# Side chains at the interface of a BDNF minibinder

The target is the chicken neurotrophic factor BDNF, taken from its precursor form.

Target sequence: HSDPARRGELSVCDSTSEWVTAAEKKTAVDMSGATVTVLEKVPVPKGQLKQYFYETKCNPKGYTKEGCRGIDKRHWNSQCRTTQSYVRALTMDNKKRVGWRFIRIDTSCVCTLTIKRGR

Starting binder sequence: GKEYYFNIQEFVRDGRPWVRIHLGGHTITMPAETFRRLMRAALRGEDAEVKRFLRRQLPDIRDERAFQELAEFFIRLLRLLAQ

Predicted starting complex, target first:
């Protein structure tokens, strides 16, 4: 895939994306506020189904530790932050019922700005 | 046994709800209404209806054993989602 810098584009925040298995997933809150378990593996007659999610988060080794690129530091404090979105996932409630429920996953790395106060 | 990775996404296109299923390296995209119909068919044991849909979605799978295996995993997934 093309290198963004070759096109004259630089990311404001560095991010990484990868497919992650449900073993690394957090619990989710259903419509009633209950905590549910994300299913990693579901057996089938000739094997198993394995749930995975595509996650994007800020690169912990990247430039983002020093704040966002391209921000005027005289006027702004900046920070790259991983943000989450809800997606549906195959989950199990506390009564062992399997269901299709929302969970939060990491979906972006965004720049947040606060204006610098005087002094 | 075989391990089939899956992911399911819901999204809106042209004001209508859609579902995209990743299963075993294949991508199956459909309107939400079709998804609900397939879930009902899977619960009722109407496997032939689900397989007809899957063949239309993935016409390039030429290995019959591979197709039947994928279909078995897909039907099982649909049943789980329909609970």
């Amino acid at each position: 895939h093309s290198d963004p810098a070759r096109r004259g584009e630089l990311s404001v925040c560095d991010s990484t994306s990868e497919w992650v298995t449900a073993a690394e997933k957090k619990t989710a809150v259903d419509m009633s506020g209950a905590t549910v378990t994300v299913l990693e593996k579901v057996p089938v007659p000739k094997g198993q189904l394995k749930q995975y999610f595509y996650e994007t988060k800020c690169n912990p080794k990247g430039y983002t530790k020093e704040g966002c690129r391209g921000i005027d530091k005289r006027h702004w404090n900046s920070q790259c932050r991983t943000t989450q979105s809800y997606v549906r996932a195959l989950t199990m409630d506390n009564k062992k019922r399997v269901g299709w429920r929302f969970i939060r996953i990491d979906t972006s790395c965004v720049c947040t700005l606060t204006i610098k106060r005087g002094r | 046994g075989k391990e089939y990775y899956f992911n399911i996404q819901e999204f809106v296109r042209d004001g209508r709800p859609w579902v995209r299923i990743h299963l075993g390296g294949h991508t199956i995209t459909m309107p939400a209404e079709t998804f609900r119909r397939l879930m009902r068919a899977a619960l009722r044991g109407e496997d032939a209806e689900v397989k007809r849909f899957l063949r239309r979605q993935l016409p390039d799978i030429r290995d019959e054993r591979a197709f039947q295996e994928l279909a078995e995993f897909f039907i099982r997934l649909l049943r789980l989602l329909a609970q």

Every structure and binding effect described here is inferred by computation, not measured.

## Round 1: Y5F + N7S

The starting design is our first reference, the best design so far. In its first strand, Y5 touches target K50 and Y52, while N7 touches target W19 and Y52 and hydrogen-bonds to the Y52 backbone. What happens when Y5F + N7S trims both?

Predicted binding is weaker. F5 keeps the same partners and S7 keeps the hydrogen bond, but contact with target W19 goes. Either that loss or the missing tyrosine hydroxyl could be responsible.

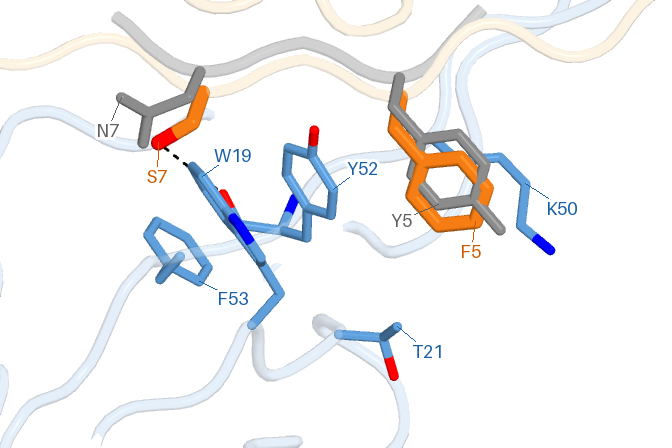
Y5F and N7S near target W19, K50 and Y52, with old side chains gray, new ones orange and target residues blue. Throughout, dashed lines are the polar contacts of just the one model drawn; some don't hold up in repeat predictions, and the text doesn't count them.

## Round 2: F6Y + E10Y

On the same strand, binder F6 lies against target L49, K50, Q51 and L90, while E10 forms a salt bridge with target R88. How does F6Y + E10Y fare?

The pair is predicted to impair binding severely. No reliable bound arrangement emerges, so there are no new contacts to read. Burying a hydroxyl among leucines and removing a salt bridge are both plausible costs.

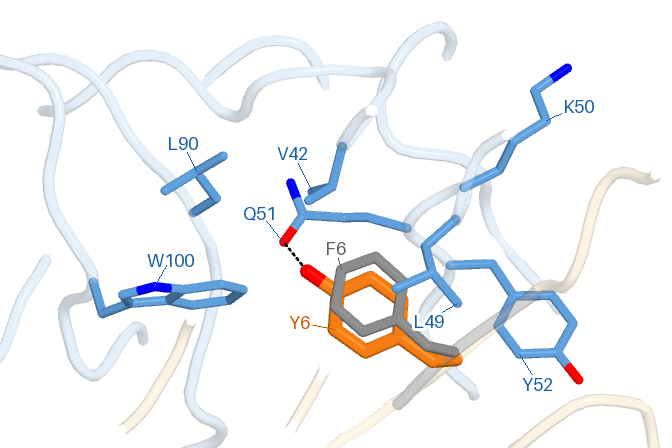
F6Y among target L49, K50, Q51 and L90.

## Round 3: E10V

What if E10V alone replaces the glutamate that pairs with target R88?

Predicted binding is far weaker. Valine only grazes R88, and binder K2 loses its backbone hydrogen bond to target K46. A short, uncharged side chain cannot form a salt bridge, so the charge pair probably matters greatly.

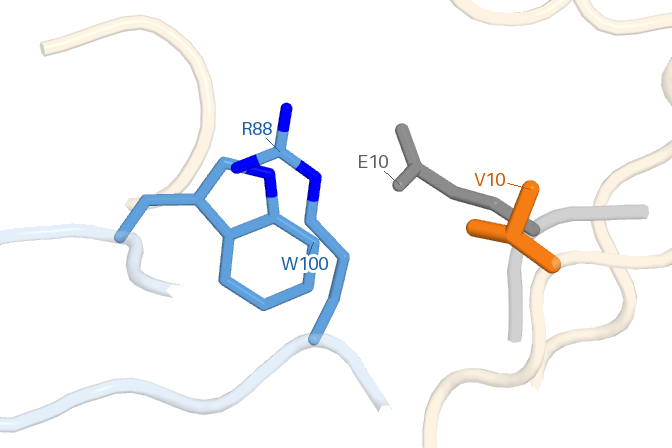
E10V beside target R88 and W100.

## Round 4: Y4L

Binder Y4 pairs with target Q48 and K50 through backbone hydrogen bonds, as neighboring strands do in a sheet. Does Y4L make a difference?

Predicted binding is about the same, and the reference stays. Leucine keeps those bonds, which need no particular side chain, and that likely explains the tolerance.

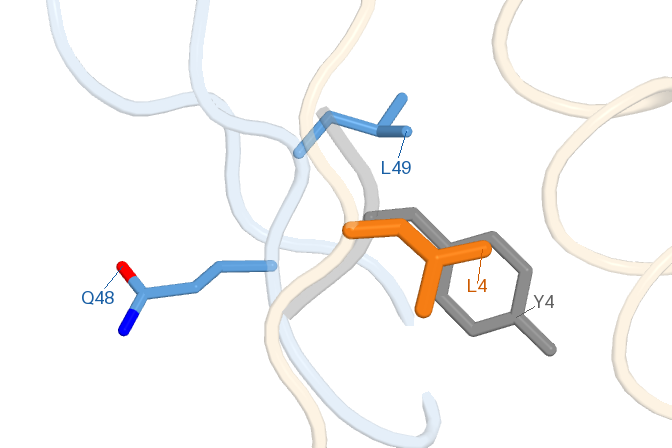
Y4L beside target Q48 and L49.

## Round 5: I8Y

Farther along the binder's first strand, I8 rests against target W100. What does the larger ring of I8Y bring?

It leaves predicted binding essentially unchanged. Tyrosine leans on target R88 instead, while binder E10 loses its close packing with that arginine and binder F6 loses target L90. The gains and losses seem to cancel.

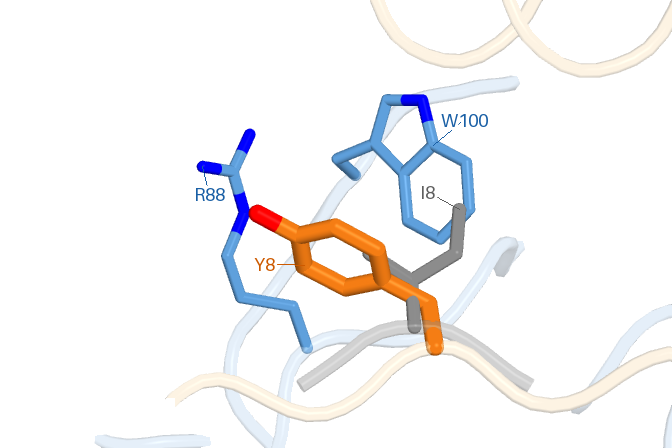
I8Y near target R88 and W100.

## Round 6: K2E

Binder K2, at the start of the strand, makes backbone hydrogen bonds with target K46 and Q48. What follows when K2E reverses its charge?

The edit is predicted to impair binding slightly. The backbone bonds survive, but no salt bridge to target K46 appears. Distant contacts shift, with binder I8 leaving target W100 and binder L77 leaving target L49, though nothing local explains the cost.

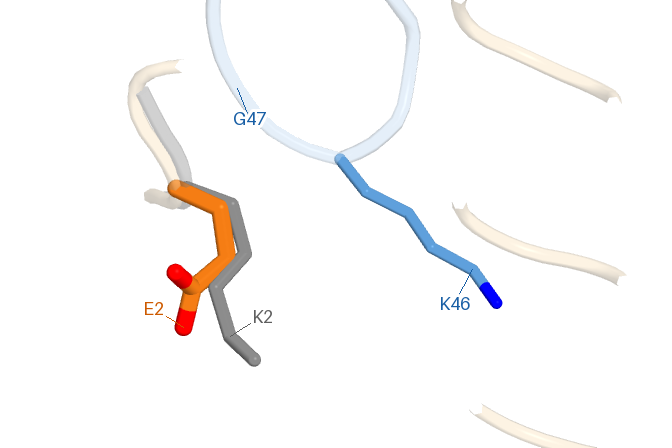
K2E near target K46 and G47.

## Round 7: Y4V + R76S

Binder Y4 holds target Q48 and K50 by its backbone, and R76, in the binder's third helix, touches target V44. Where do the smaller side chains of Y4V + R76S take us?

Predicted binding is stronger, and both edits enter the reference. V4 keeps the backbone pairing and adds contact with target L49, while S76 still meets target V44. Binder E3 gives up target Q48 and gains a salt bridge with target K41. Valine suits strands, and removing an arginine may ease repulsion near the target's lysines, but neither edit can be credited alone.

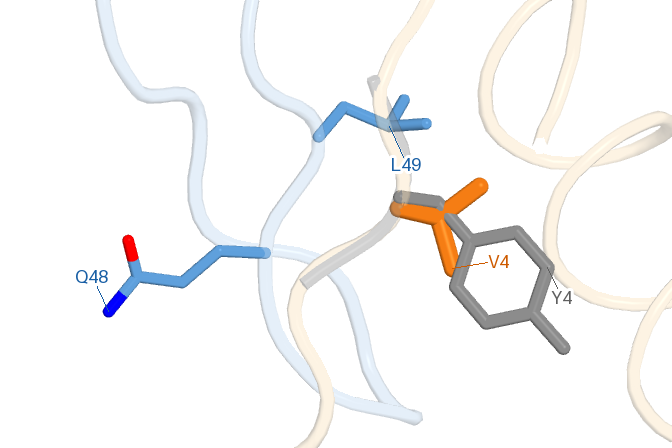
Y4V beside target Q48 and L49.

## Round 8: N7Q + L77W

Binder N7 touches target W19 and Y52, and L77 in the third helix touches target L49. What comes of enlarging both with N7Q + L77W?

Predicted binding hardly moves, so neither is kept. Q7 reaches target F53 too, and its hydrogen bond shifts from the Y52 backbone to that of Y54. W77 still meets target L49. The extra bulk apparently rearranges contacts without a net benefit.

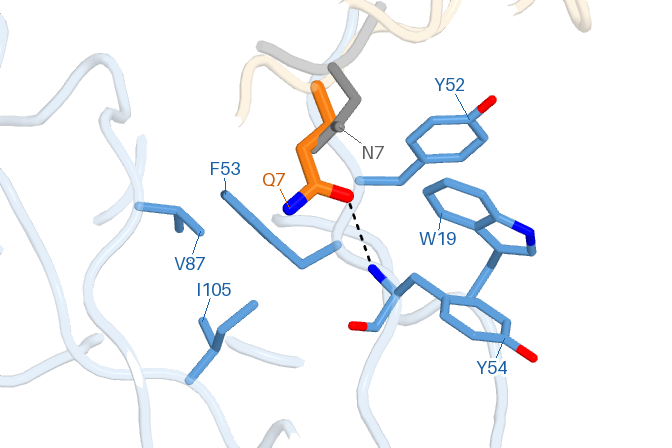
N7Q near target W19, Y52, F53 and Y54.

## Round 9: F73Y

From the binder's third helix, F73 lies against target V44, K46, G47 and L49, in and beside a loop. Does the hydroxyl added by F73Y matter?

The prediction shows little change in binding. Tyrosine hydrogen-bonds to the backbone of target K46 but no longer touches G47. The new bond may merely replace one made with water.

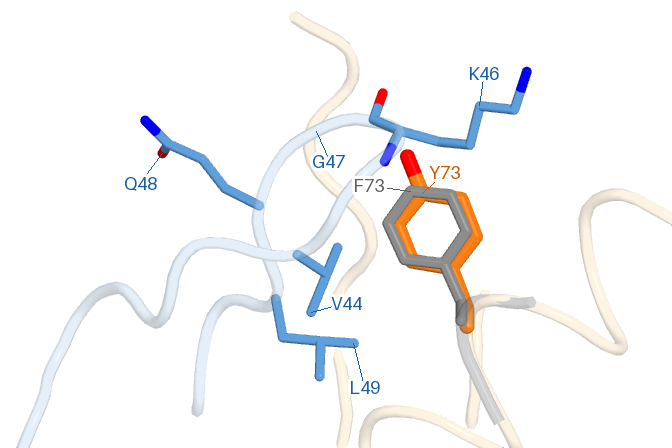
F73Y against target V44, K46, G47 and L49.

## Round 10: Y5L + N7D

Return to binder Y5, beside target K50 and Y52, and binder N7, beside target W19 and Y52. What would you expect from Y5L + N7D?

Together they are predicted to impair binding. Both keep their neighbors, but D7 loses the hydrogen bond to the target Y52 backbone, perhaps because aspartate lacks asparagine's donor group. Binder E3 also loses its salt bridge with target K50. The effects of the two edits cannot be separated.

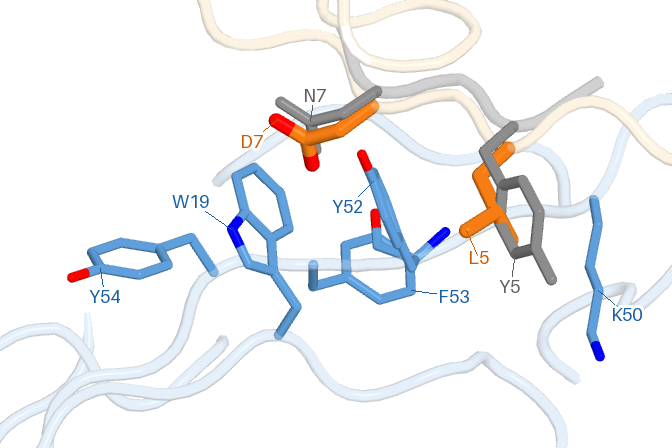
Y5L and N7D near target W19, K50 and Y52.

## Round 11: L81M

Near the end of the third helix, binder L81 touches target L90 and W100. How does the unbranched side chain of L81M compare?

It is predicted to improve binding and joins the reference. M81 keeps target W100 and lets go of L90. Binder F6 likewise shifts from L90 to W100, and the backbone of binder L80 hydrogen-bonds to that tryptophan. Methionine's flexibility may let the binder settle around the ring.

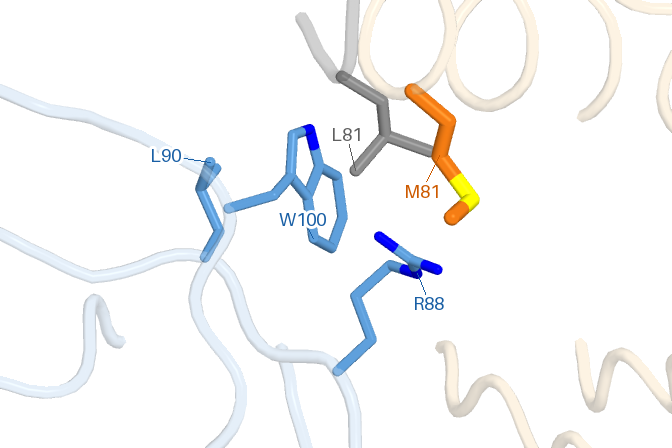
L81M near target R88, L90 and W100.

## Round 12: K2H + V4D

Binder K2 now pairs by its backbone with target Q48, while V4 pairs with target Q48 and K50 and touches L49. What does K2H + V4D do to this end of the strand?

Predicted binding becomes much weaker. H2 meets target Y52 and D4 forms a salt bridge with target K50, but both lose their backbone bonds to Q48, and binder E3 loses its bridge to K50. Aspartate is a poor strand former and may disturb the pairing, although histidine could share the blame.

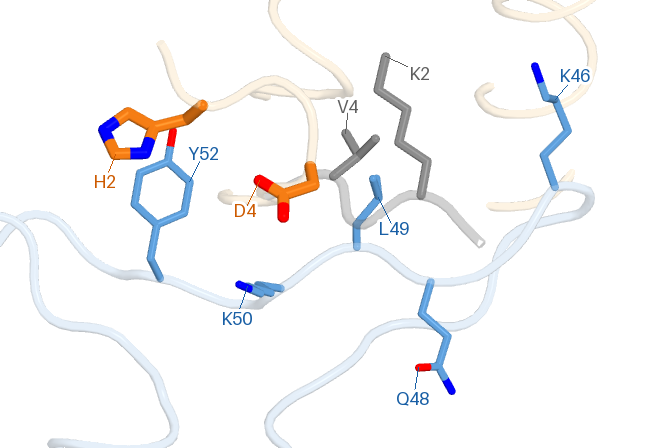
K2H and V4D near target Q48, L49, K50 and Y52.

## Round 13: Q9E

Binder Q9 sits in the first strand without a lasting target contact. Does the charge added by Q9E register?

Predicted binding stays level. Glutamate finds no steady partner either, which probably explains the indifference.

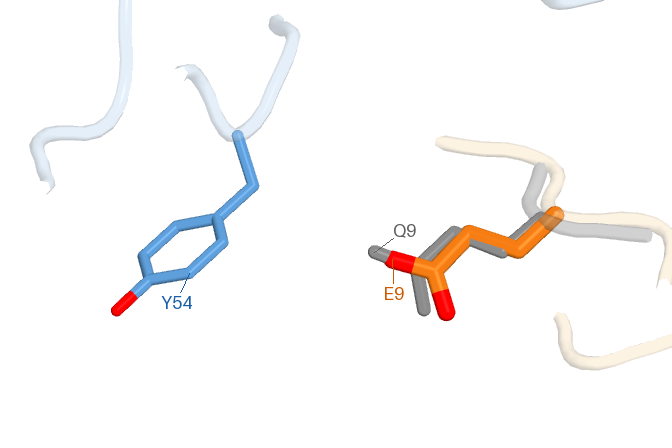
Q9E with target Y54.

## Round 14: K2E

In the current reference, binder K2 has a backbone bond to target Q48 but no longer to K46. How does K2E play out in this setting?

This time predicted binding is about the same, and lysine stays. E2 retains the bond to target Q48. The slight cost in round 6 may have depended on the surrounding design, and neither round favors the reversal.

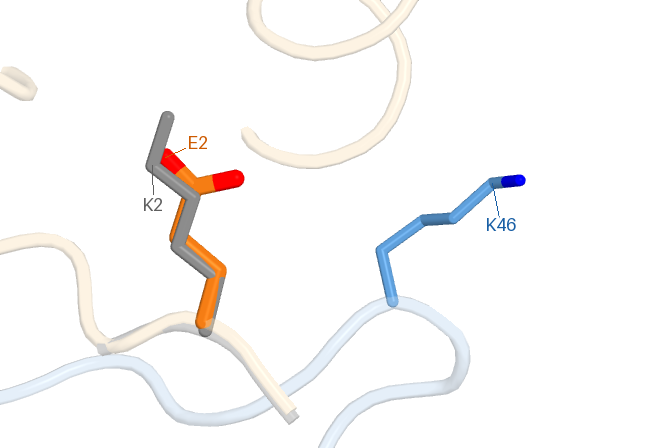
K2E near target K46.

## Round 15: V4S

Binder V4 touches target L49 as well as pairing with the target strand. What if V4S makes it small and polar?

There is no appreciable change in predicted binding. Serine keeps the backbone bonds to target Q48 and K50 and loses L49. That side-chain contact therefore seems dispensable, which cautions against using it to explain round 7.

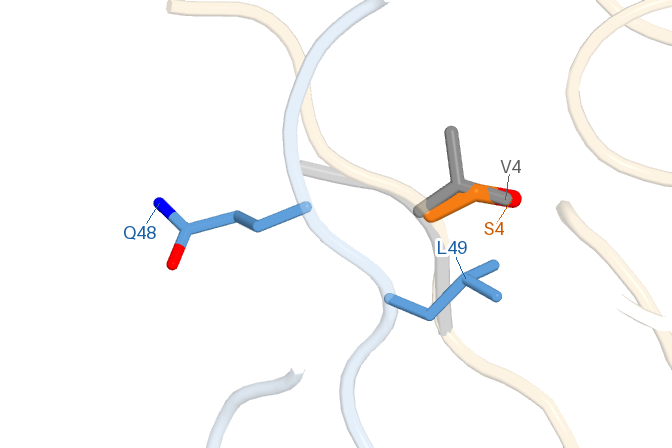
V4S beside target Q48 and L49.

## Round 16: H22E

From the binder's second strand, H22 leans on target W19. What is the effect of H22E?

The edit is predicted to leave binding much as it was. Glutamate only brushes target W19 and Y52, suggesting that the histidine contact contributes little.

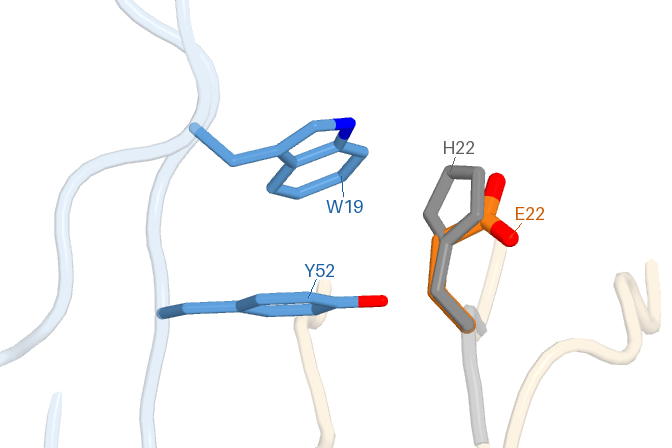
H22E near target W19 and Y52.

## Round 17: Y5V

Binder Y5 now spans target T21, K50 and Y52. Y5V puts a strand-favoring residue there, so which way does it go?

Predicted binding weakens. Valine reaches only target Y52, binder E3 loses its salt bridge with target K50, and binder N7 no longer rests against Y52. The broad tyrosine side chain probably covers this surface and supports its neighbors.

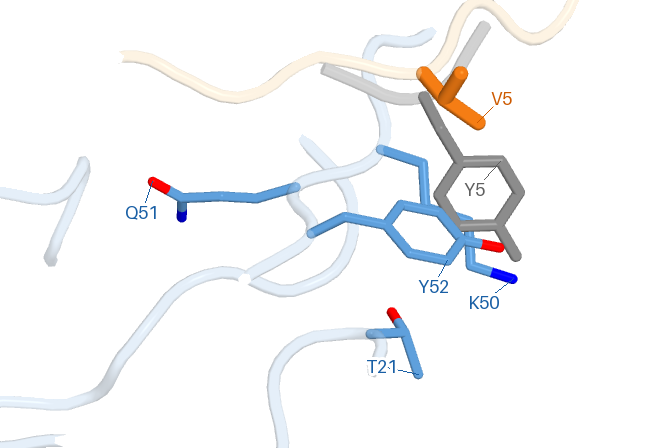
Y5V near target T21, K50 and Y52.

## Round 18: F35E

F35, in the binder's first helix, makes no consistent contact with the target. What happens when F35E exchanges its ring for an acid?

The exchange is predicted to improve binding, and this design becomes the reference. E35 forms a salt bridge with target R88, while binder E10 keeps its own. Binder I8, E10 and L77 gain contacts with target R88, F102 and W100, respectively. A second acid beside the arginine is the likely source of the gain.

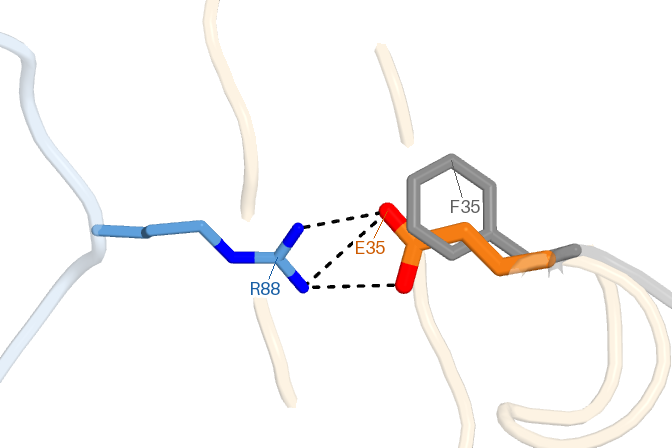
F35E with target R88.

## Round 19: M81Y

Binder M81 lies against target W100. How does an aromatic ring do there, with M81Y?

Predicted binding is weaker, so methionine stays. Tyrosine keeps target W100 and hydrogen-bonds to R88, but binder L77 loses W100 and binder Y5 loses target T21. The rigid ring may crowd a site that methionine fits more easily.

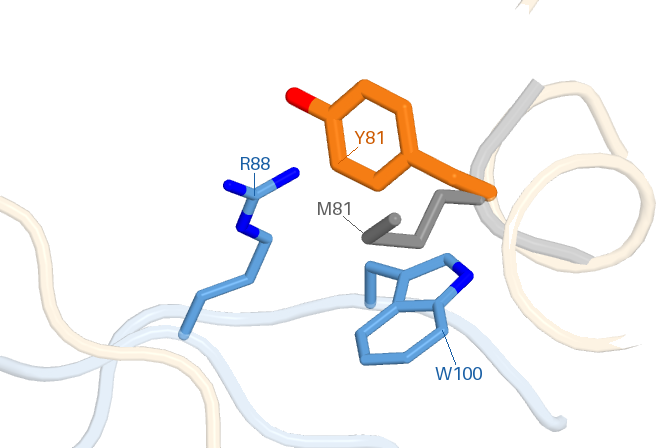
M81Y near target R88 and W100.

## What the predictions favor

The best design overall comes from round 18 and carries Y4V + F35E + R76S + L81M. Its predicted binding is far stronger than that of the start, and its interface is modelled with confidence.

Final binder sequence: GKEVYFNIQEFVRDGRPWVRIHLGGHTITMPAETERRLMRAALRGEDAEVKRFLRRQLPDIRDERAFQELAEFFISLLRLMAQ

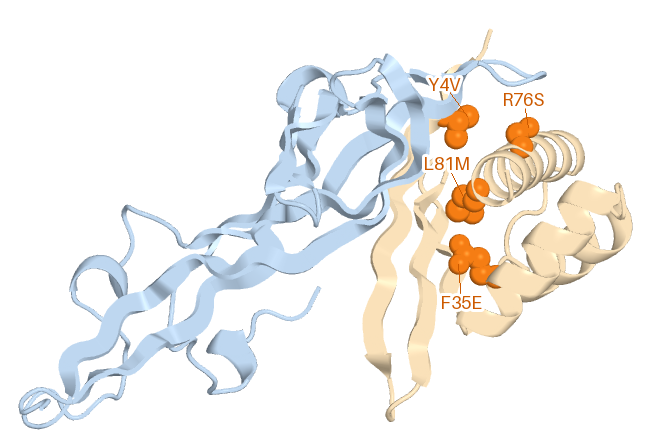
The final complex, with the target pale blue, the binder pale orange and the side chains changed by Y4V, F35E, R76S and L81M as orange spheres.

The predictions favor a binder strand whose backbone pairs with target Q48, K50 and Y52. Binder position 4 accepts several uncharged side chains, while position 5 does best with tyrosine across target T21, K50 and Y52. Phenylalanine at binder position 6 and a hydrogen-bond donor at 7 look sensible, though both were changed only alongside other edits.

Target R88 favors acidic partners, supplied by binder E10 and E35. Target W100 favors hydrophobic neighbors, with flexible methionine preferred to leucine or tyrosine at binder position 81. The binder's third helix also covers target V42, V44 and L49, using an aromatic ring at 73 and hydrophobic side chains at 77 and 80.

The predictions argue against removing the acid at binder position 10, shrinking Y5 or disturbing the strand pairing, as K2H + V4D does. They also discourage judging an edit by one new hydrogen bond or salt bridge, which may displace contacts that matter more.